# Nanobody design against a Micrococcales helicase

The target was a helicase from Micrococcales, possibly a single domain of it.

Target sequence: MTAVGGSGARDEPSPAGRRAPLQLRVGGASREELHTRLAKLGIQLNDGARTLLEDSCFDTRAPETLEVVQRSLQQLGLASGGTLPQITAAARAQGLAPLPPDAGPYLRLAITDQGQAPDSILSAGRAPTGAVHVHSVPLRADHDYPKGFYLRVVDGVTWLRAFRCDDEYVWPADAVLALRAPEGGGVPASSDREAVPEC

Starting nanobody, numbered sequentially along the chain: QVQLQESGGGLVQPGGSLRLSCAASGRTVSTYYMSWFRQAPGKEREFVAVAGGSGGRTFYADSVQGRFTVSRDDAKNTVYLQMNSLKPEDTAVYYCAIGMNWGDSTDMDYWGQGTQVTVSA

A model of the two together, with the target as the first chain:
């Protein structure tokens, strides 16, 4: 029995991570402006995040509004964990998609209430406590280039980080991903799939 | 709590070989990425090599590709770095680290104390 107390007024399920969908405006800022906004809020970057932000993709995307949800692998039906390709397939089966490559910084700036993880160094075989991985279209195919961003607060310090990962690593079932949800209950905009903006 | 203990460092002539070991204790670490980093004096700590979990992939920094080989013995909870064709620029303290990710030192969950490798005539 996985009982959460009654469903409430909405029919939407309660996710293990963030519960409500977030409308997120992505794009429209230059890399310099993104760095300025992040720095003003004291948000730290690891080397992978700095590498991702060197790509001109961040300068060239027109603003768009996206609906972002958070799901654990268990909520995606991956109760024993899964690889990135398995995660992508499981999300697609539920109508969810990767976020665009530039979403991470905007999501970091929008999420101000992330729980901190002072003991996250003991994350053996589990996702770091409180981490949210931004499941996005990779900028490059090679595995030694950062795959995407993840968000974390450690001992009061807010981080925008990036991670590297191959297609064979098995993510733990309690890992939490940010994913793109369809807007407005499912009428497709103009095609059977959302066009992926070129960078 | 996991503890990592490196061994096998030392002084070697250019063109020589060394084999580093990193034994983990406290917990089984077979599900982690196990990585080697190095830090030369006055430089930032840099990624060298990583071994994924059992049957997983290995990756290498460009500067060591073809000369270094990383391997794991999960029964001994140990990762190895075989270093061949050593060059003076390989001189550094070598660190073992484990984590869920690889390539960036801020992603590591546990670090060893390091072992010195010196390559000089």
């Amino acid at each position: 029995m996985t009982a959460v107390g009654g469903s409430g007024a909405r029919d939407e399920p309660s996710p293990a991570g963030r519960r409500a969908p977030l409308q997120l405006r992505v794009g429209g800022a230059s890399r310099e402006e993104l760095h300025t906004r992040l720095a003003k809020l004291g948000i730290q970057l690891n080397d992978g995040a700095r590498t991702l932000l060197e790509d001109s993709c961040f300068d060239t995307r027109a603003p768009e509004t996206l609906e972002v949800v958070q799901r654990s692998l268990q909520q995606l039906g991956l109760a024993s964990g899964g690889t990135l390709p398995q995660i992508t397939a499981a999300a697609r089966a539920q109508g969810l998609a990767p976020l665009p490559p530039d979403a991470g910084p905007y999501l970091r700036l929008a999420i101000t209430d992330q729980g901190q993880a002072p003991d996250s160094i003991l994350s053996a075989g589990r996702a770091p406590t409180g981490a949210v991985h931004v499941h996005s279209v990779p900028l490059r195919a090679d595995h030694d280039y950062p795959k995407g961003f993840y968000l974390r607060v450690v001992d009061g310090v807010t981080w925008l980080r990036a991670f590297r990962c191959d297609d064979e690593y098995v993510w733990p079932a309690d890992a939490v991903l940010a994913l793109r949800a369809p807007e407005g209950g499912g009428v497709p905009a103009s095609s059977d799939r959302e066009a992926v903006p070129e960078c | 709590q996991v503890q990592l203990q490196e061994s096998g460092g030392g002084l070697v002539q250019p063109g020589g070989s060394l084999r580093l070991s990193c034994a983990a204790s406290g917990r089984t670490v077979s599900t982690y990425y196990m990585s080697w980093f190095r830090q030369a004096p006055g430089k930032e700590r840099e990624f060298v090599a990583v071994a994924g979990g059992s049957g997983g992939r290995t990756f290498y920094a460009d500067s060591v590709q073809g000369r270094f080989t990383v391997s794991r013995d999960d029964a001994k909870n140990t990762v190895y770095l075989q270093m061949n064709s050593l060059k003076p620029e390989d001189t550094a303290v070598y660190y073992c680290a484990i984590g869920m990710n690889w390539g960036d030192s801020t992603d590591m969950d546990y670090w060893g104390q390091g072992t010195q490798v010196t390559v000089s005539a």

All structures and binding outcomes here are computed predictions, and none comes from an assay.

## CDR1, CDR2 and the loop around target D166

The mutation S54K, in CDR2, increased predicted affinity over the starting design. The serine had made no consistent contact, and the lysine only grazed target E168, Y169 and V170. Elsewhere, binder D107 gained a salt bridge to target R161, while binder M100 lost its contact with target W171. A positive charge near E168 may have helped, although such light contact left the cause uncertain. This mutant became the incumbent, the design on which further mutations were made and against which they were judged.

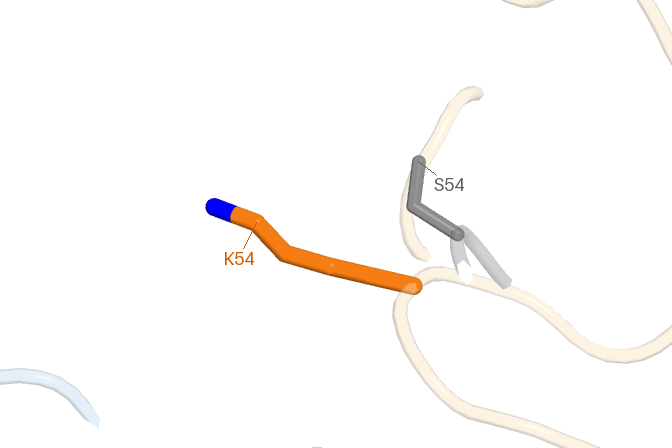
S54K, with the old binder laid onto the new pose, the old side chain gray and the new one orange; target residues are blue in these close-ups, though none is near enough to appear here. In every panel, a dashed line is a polar contact in that particular model; the description keeps to bonds found in a majority of the models.

With Y33H, in CDR1, predicted affinity fell sharply. The tyrosine had rested against target Y169, whereas the histidine mutant could not be placed reliably on the target. Histidine is shorter and more polar, so it may have been unable to reproduce that meeting of aromatic rings.

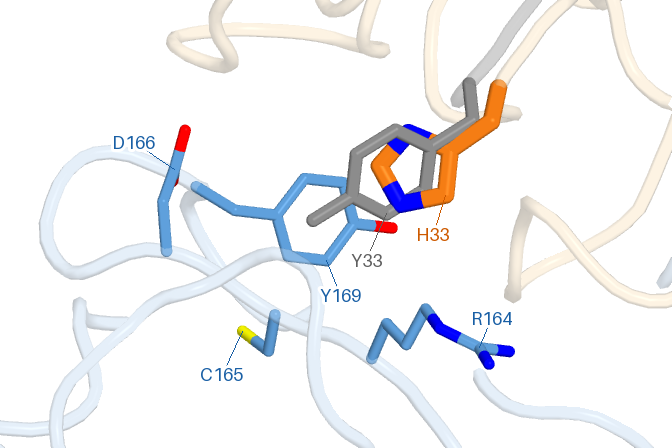
Y33H, shown with target R164, C165, D166 and Y169.

Y32D, at the neighboring CDR1 position, scored far below the incumbent. The original ring had only brushed target Y169, and the mutant had no dependable binding pose. That slight contact hardly accounted for so large a loss. The tyrosine may also have supported the shape of its own loop, a job poorly suited to a small, charged side chain.

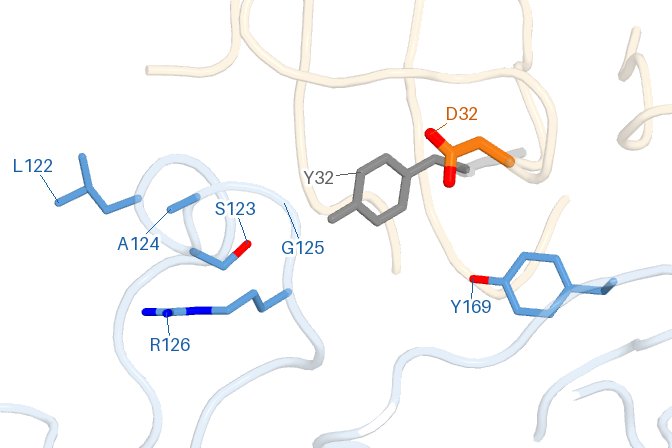
Y32D, shown with target L122 through R126 and Y169.

In CDR3, W102F caused a large decrease in predicted affinity. The tryptophan had lain against target D144 and R164, with its backbone hydrogen-bonded to R164. With phenylalanine, the modelled complex became uncertain. Aromatic character alone was apparently insufficient, perhaps because the broader indole ring makes a better partner for an arginine and covers more of this polar surface.

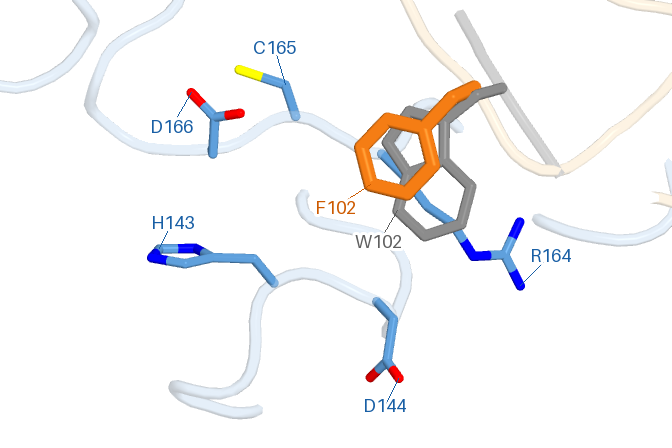
W102F, shown with target H143, D144, R164, C165 and D166.

Predicted affinity dropped steeply with G53P, in CDR2. Proline pressed against target Y169, which the glycine had only skimmed. Binder M100 also gained contact with target Y169 and W171, and the backbone of binder T106 formed a hydrogen bond to target R161. However, binder T31 lost its backbone hydrogen bond to Y169, and binder R57 lost both its packing and its salt bridge with target E168. The rigid proline probably shifted the loops, costing polar interactions that the added packing could not replace.

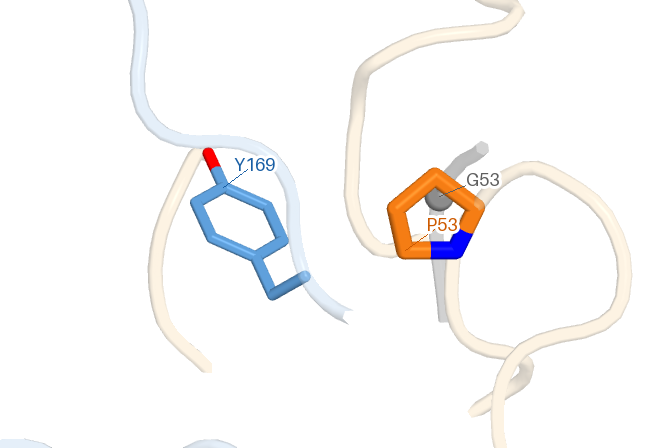
G53P, shown with target Y169.

The CDR2 mutant R57H scored below the incumbent. The arginine had lain along target D166 and E168 and formed a salt bridge with E168. Histidine kept the backbone hydrogen bond and packing with D166, touched target H143 and made a hydrogen bond to E168. In CDR3, binder M100 gained contact with target Y169, and binder W102 exchanged target D144 for C165. The likeliest cost was the salt bridge, since a short, mostly neutral histidine complements an acidic loop less well than arginine.

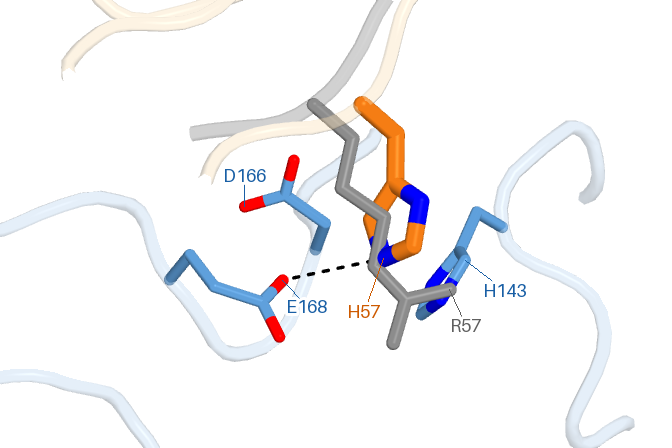
R57H, shown with target H143, D166 and E168.

## The edges near target L122 and E168

D109K, in CDR3, lowered predicted affinity greatly. The aspartate had been in marginal contact with target R152, and the lysine mutant yielded no trustworthy pose. Reversing the charge may have turned a loose attraction to that arginine into repulsion, though the old contact was too light to establish this.

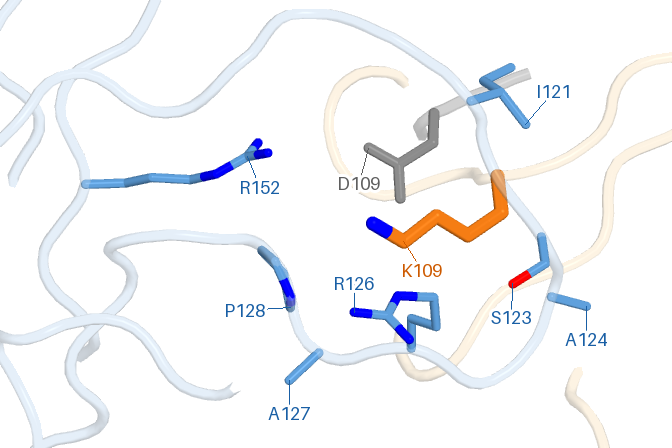
D109K, shown with nearby target residues including I121, S123, R126 and R152.

Predicted affinity decreased with R27Y, in CDR1. The arginine had no persistent partner on the target, while the tyrosine settled against target L122. An aromatic ring beside a leucine is chemically reasonable, so the contacts did not explain the decline.

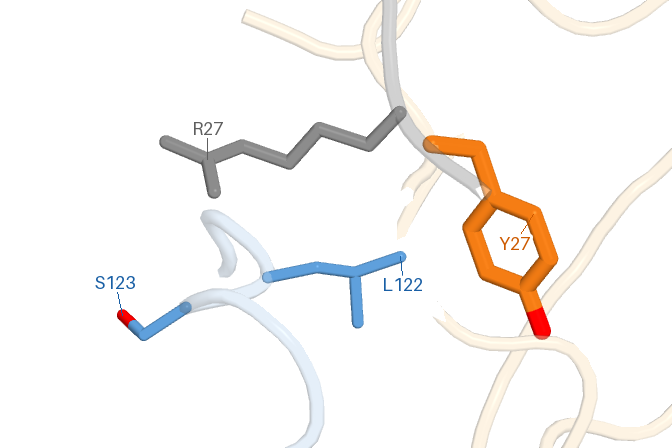
R27Y, shown with target L122 and S123.

The double mutant Y33K and R57A scored far below the incumbent. It removed both the CDR1 ring that met target Y169 and the CDR2 arginine that engaged target D166 and E168, and no reliable complex emerged. Each position had already been sensitive to a milder substitution, so either mutation could have been responsible. A lysine near the acidic loop was evidently not enough to compensate.

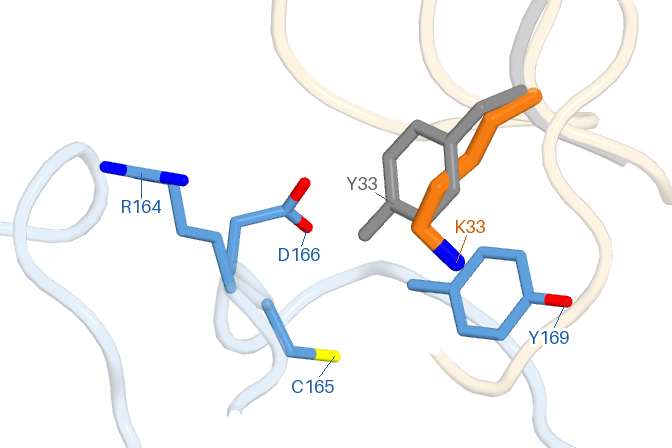
Y33K, with the mutant laid onto the earlier design's pose, shown with target R164, C165, D166 and Y169.

G55L, in CDR2, brought a large fall in predicted affinity. The glycine had sat just within reach of target E168, and the leucine mutant's position on the target was unresolved. Leucine may have crowded the glutamate with a nonpolar group, or disfavored a backbone turn that glycine adopts easily.

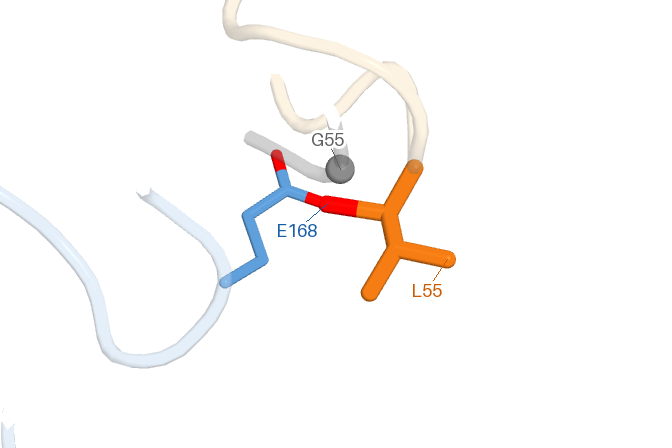
G55L, shown with target E168.

## CDR1, CDR3 and the surface around target R126 and F163

When T31D in CDR1 was combined with M100W in CDR3, predicted affinity rose. The threonine's backbone had hydrogen-bonded to target Y169, whereas the aspartate lay against target R126. The methionine had touched target P128 and P172. The tryptophan kept P128 and spread across target L122, R126, A127, H133, Y150, F163 and W171. Binder Y32 gained a hydrogen bond to the backbone of target A124, and binder Y33 gained one to target D166. Binder N101 lost its hydrogen bond to the backbone of target A162, and binder W102 traded target D144 for C165.

A large indole plausibly filled this aromatic and proline-lined surface better than methionine, while an acid suited the neighboring arginine. Neither mutation was tried alone, so the credit could not be divided. Both were carried forward with K54 in the new incumbent.

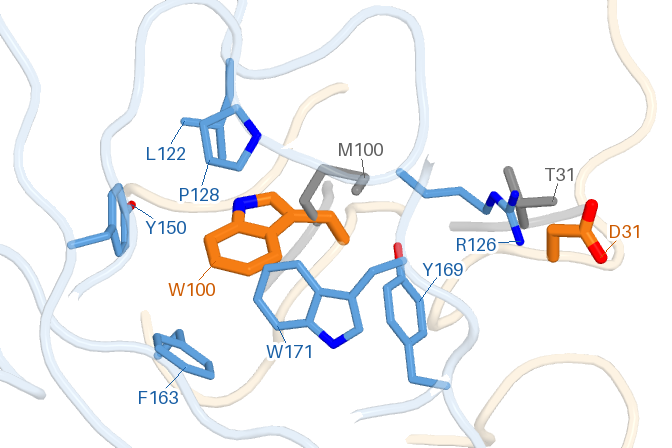
M100W and T31D, shown with target L122, R126, P128, Y150, F163, Y169 and W171.

Pairing the reversion D31T with Y33D, both in CDR1, made predicted affinity fall a long way. The aspartate at position 31 had contacted target R126. The tyrosine had met target Y169 and hydrogen-bonded to both the side chain and backbone of target D166. The mutant gave no credible pose. Threonine had been tolerated in earlier designs, which cast suspicion on Y33D: it removed the ring and put an acid near D166. The pairing left that inference untested.

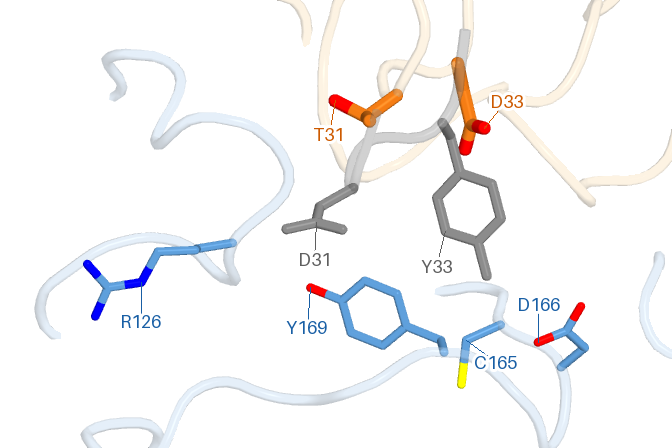
Y33D and D31T, shown with target R126, C165, D166 and Y169.

The CDR3 mutant G103L scored far below the incumbent. The glycine had made only glancing contact with target R164, and the mutant could not be positioned with any certainty. Lying between binder W102 and D104, this glycine may have supplied the flexibility or clearance that let both reach the target.

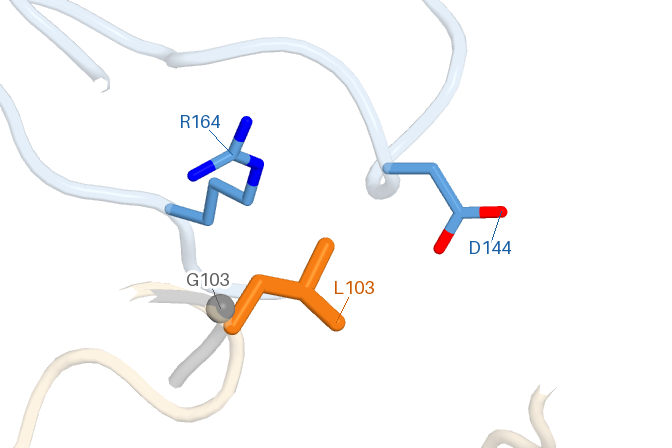
G103L, shown with target D144 and R164.

## The end of CDR3 and the patch around target N46 and Y150

Y110D, at the end of CDR3, increased predicted affinity. Although the tyrosine had touched target I121 and L122 in the starting design, it had no lasting contact in the incumbent, and the aspartate had none either. Elsewhere, binder D31 formed a salt bridge with target R126, binder Y33 packed against target D166, and binder D104 hydrogen-bonded to target N46. Binder Y32 lost its hydrogen bonds to the backbone of target A124 and G125, along with its packing against G125. The benefit was presumably indirect, arising from loop position or overall charge. This mutant became the incumbent.

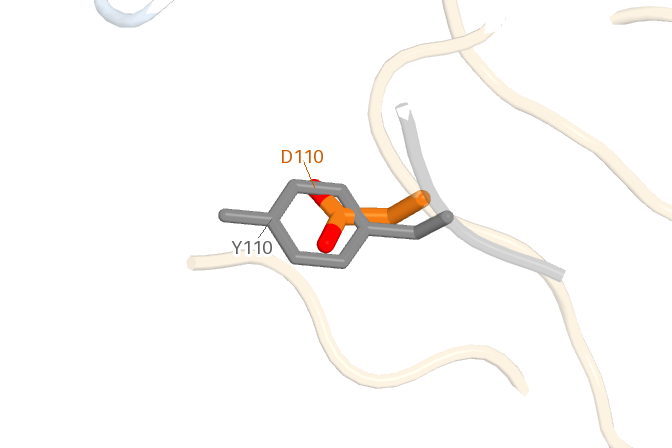
Y110D, with no target residue near enough to be drawn.

With T106S, also in CDR3, predicted affinity fell. The threonine had lightly touched target N46, L122 and R161, and the serine retained only the contact with N46. The salt bridge from binder D31 to target R126 disappeared, as did the packing of binder Y33 against target D166 and of binder W100 against target A127. Threonine's branching methyl group may have steadied CDR3, with effects reaching across the interface.

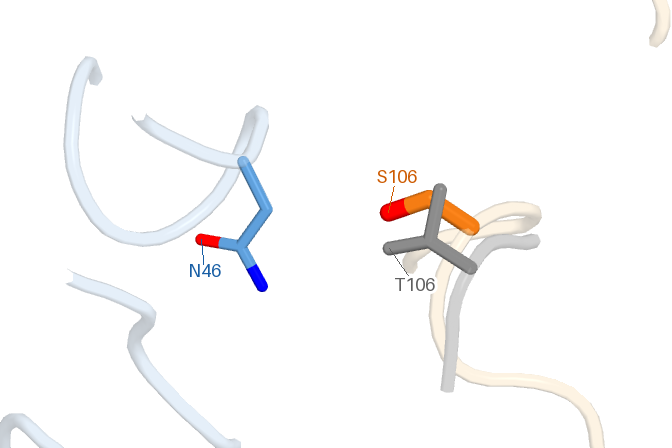
T106S, shown with target N46.

D107F, in CDR3, decreased predicted affinity sharply. The aspartate had hydrogen-bonded to target Y150, and no convincing pose was found with phenylalanine. The ring could not replace that bond, and its bulk was probably ill suited to a polar spot near target N46 and R161.

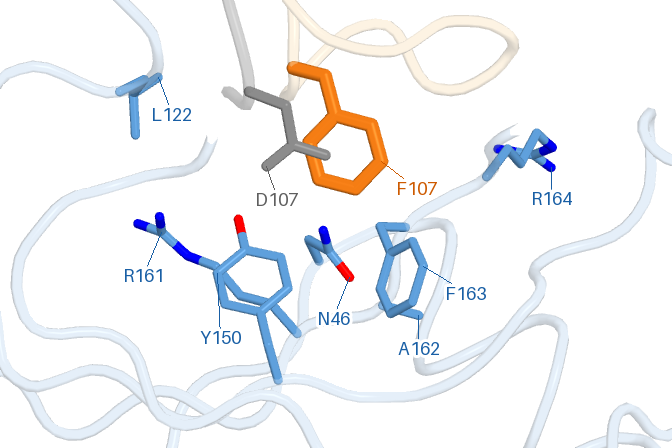
D107F, shown with target N46, L122, Y150 and R161 through R164.

## The resulting design and what the predictions favor

The best design carried T31D, S54K, M100W and Y110D. It scored far above the starting nanobody, and its interface was predicted with confidence.

Final sequence: QVQLQESGGGLVQPGGSLRLSCAASGRTVSDYYMSWFRQAPGKEREFVAVAGGKGGRTFYADSVQGRFTVSRDDAKNTVYLQMNSLKPEDTAVYYCAIGWNWGDSTDMDDWGQGTQVTVSA

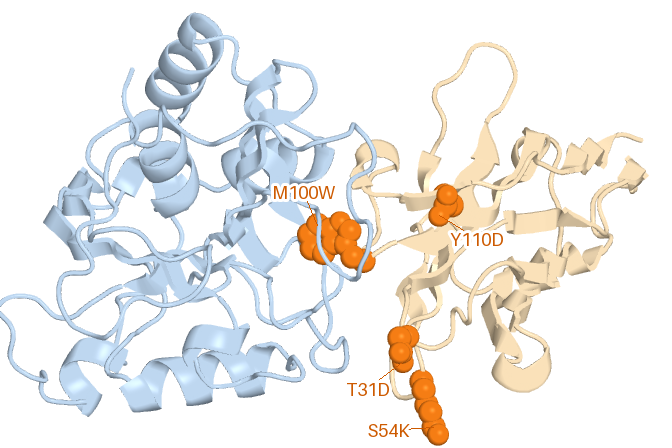
The whole final complex, with the target pale blue, the binder pale orange and the side chains that differ from the start as orange spheres.

Along the target loop from R164 to Y169, the predictions favor tyrosine at binder position 33, able to meet Y169 and hydrogen-bond to D166, and arginine at 57, paired with E168. They favor tryptophan at 102, against target H143 and R164. Binder F59 adds contact with target H143 and D144, though it was never varied.

On the surface formed by target P128, H133, Y150, F163 and W171, they favor tryptophan at binder position 100, together with aspartate at 31 facing target R126. The evidence supports these two as a pair. Small acidic side chains are preferred at binder 107, for target Y150, and at 109, which in the final model hydrogen-bonds to the backbone of target S123. At the margins, the predictions also favor binder K54, D110, T106, Y32 and R27, for less certain reasons. In the final model Y32 rests against target R126, and R27 bonds to the backbone of target A124.

The changes to avoid, on these predictions, are replacing the binder's aromatics at 32, 33 and 102 with smaller residues, removing the charges at 57 and 107, reversing the one at 109, and putting proline or leucine in place of the glycines at 53, 55 and 103. Added packing alone is a poor guide, since new contacts with target Y169 and L122 both came with lower predicted affinity.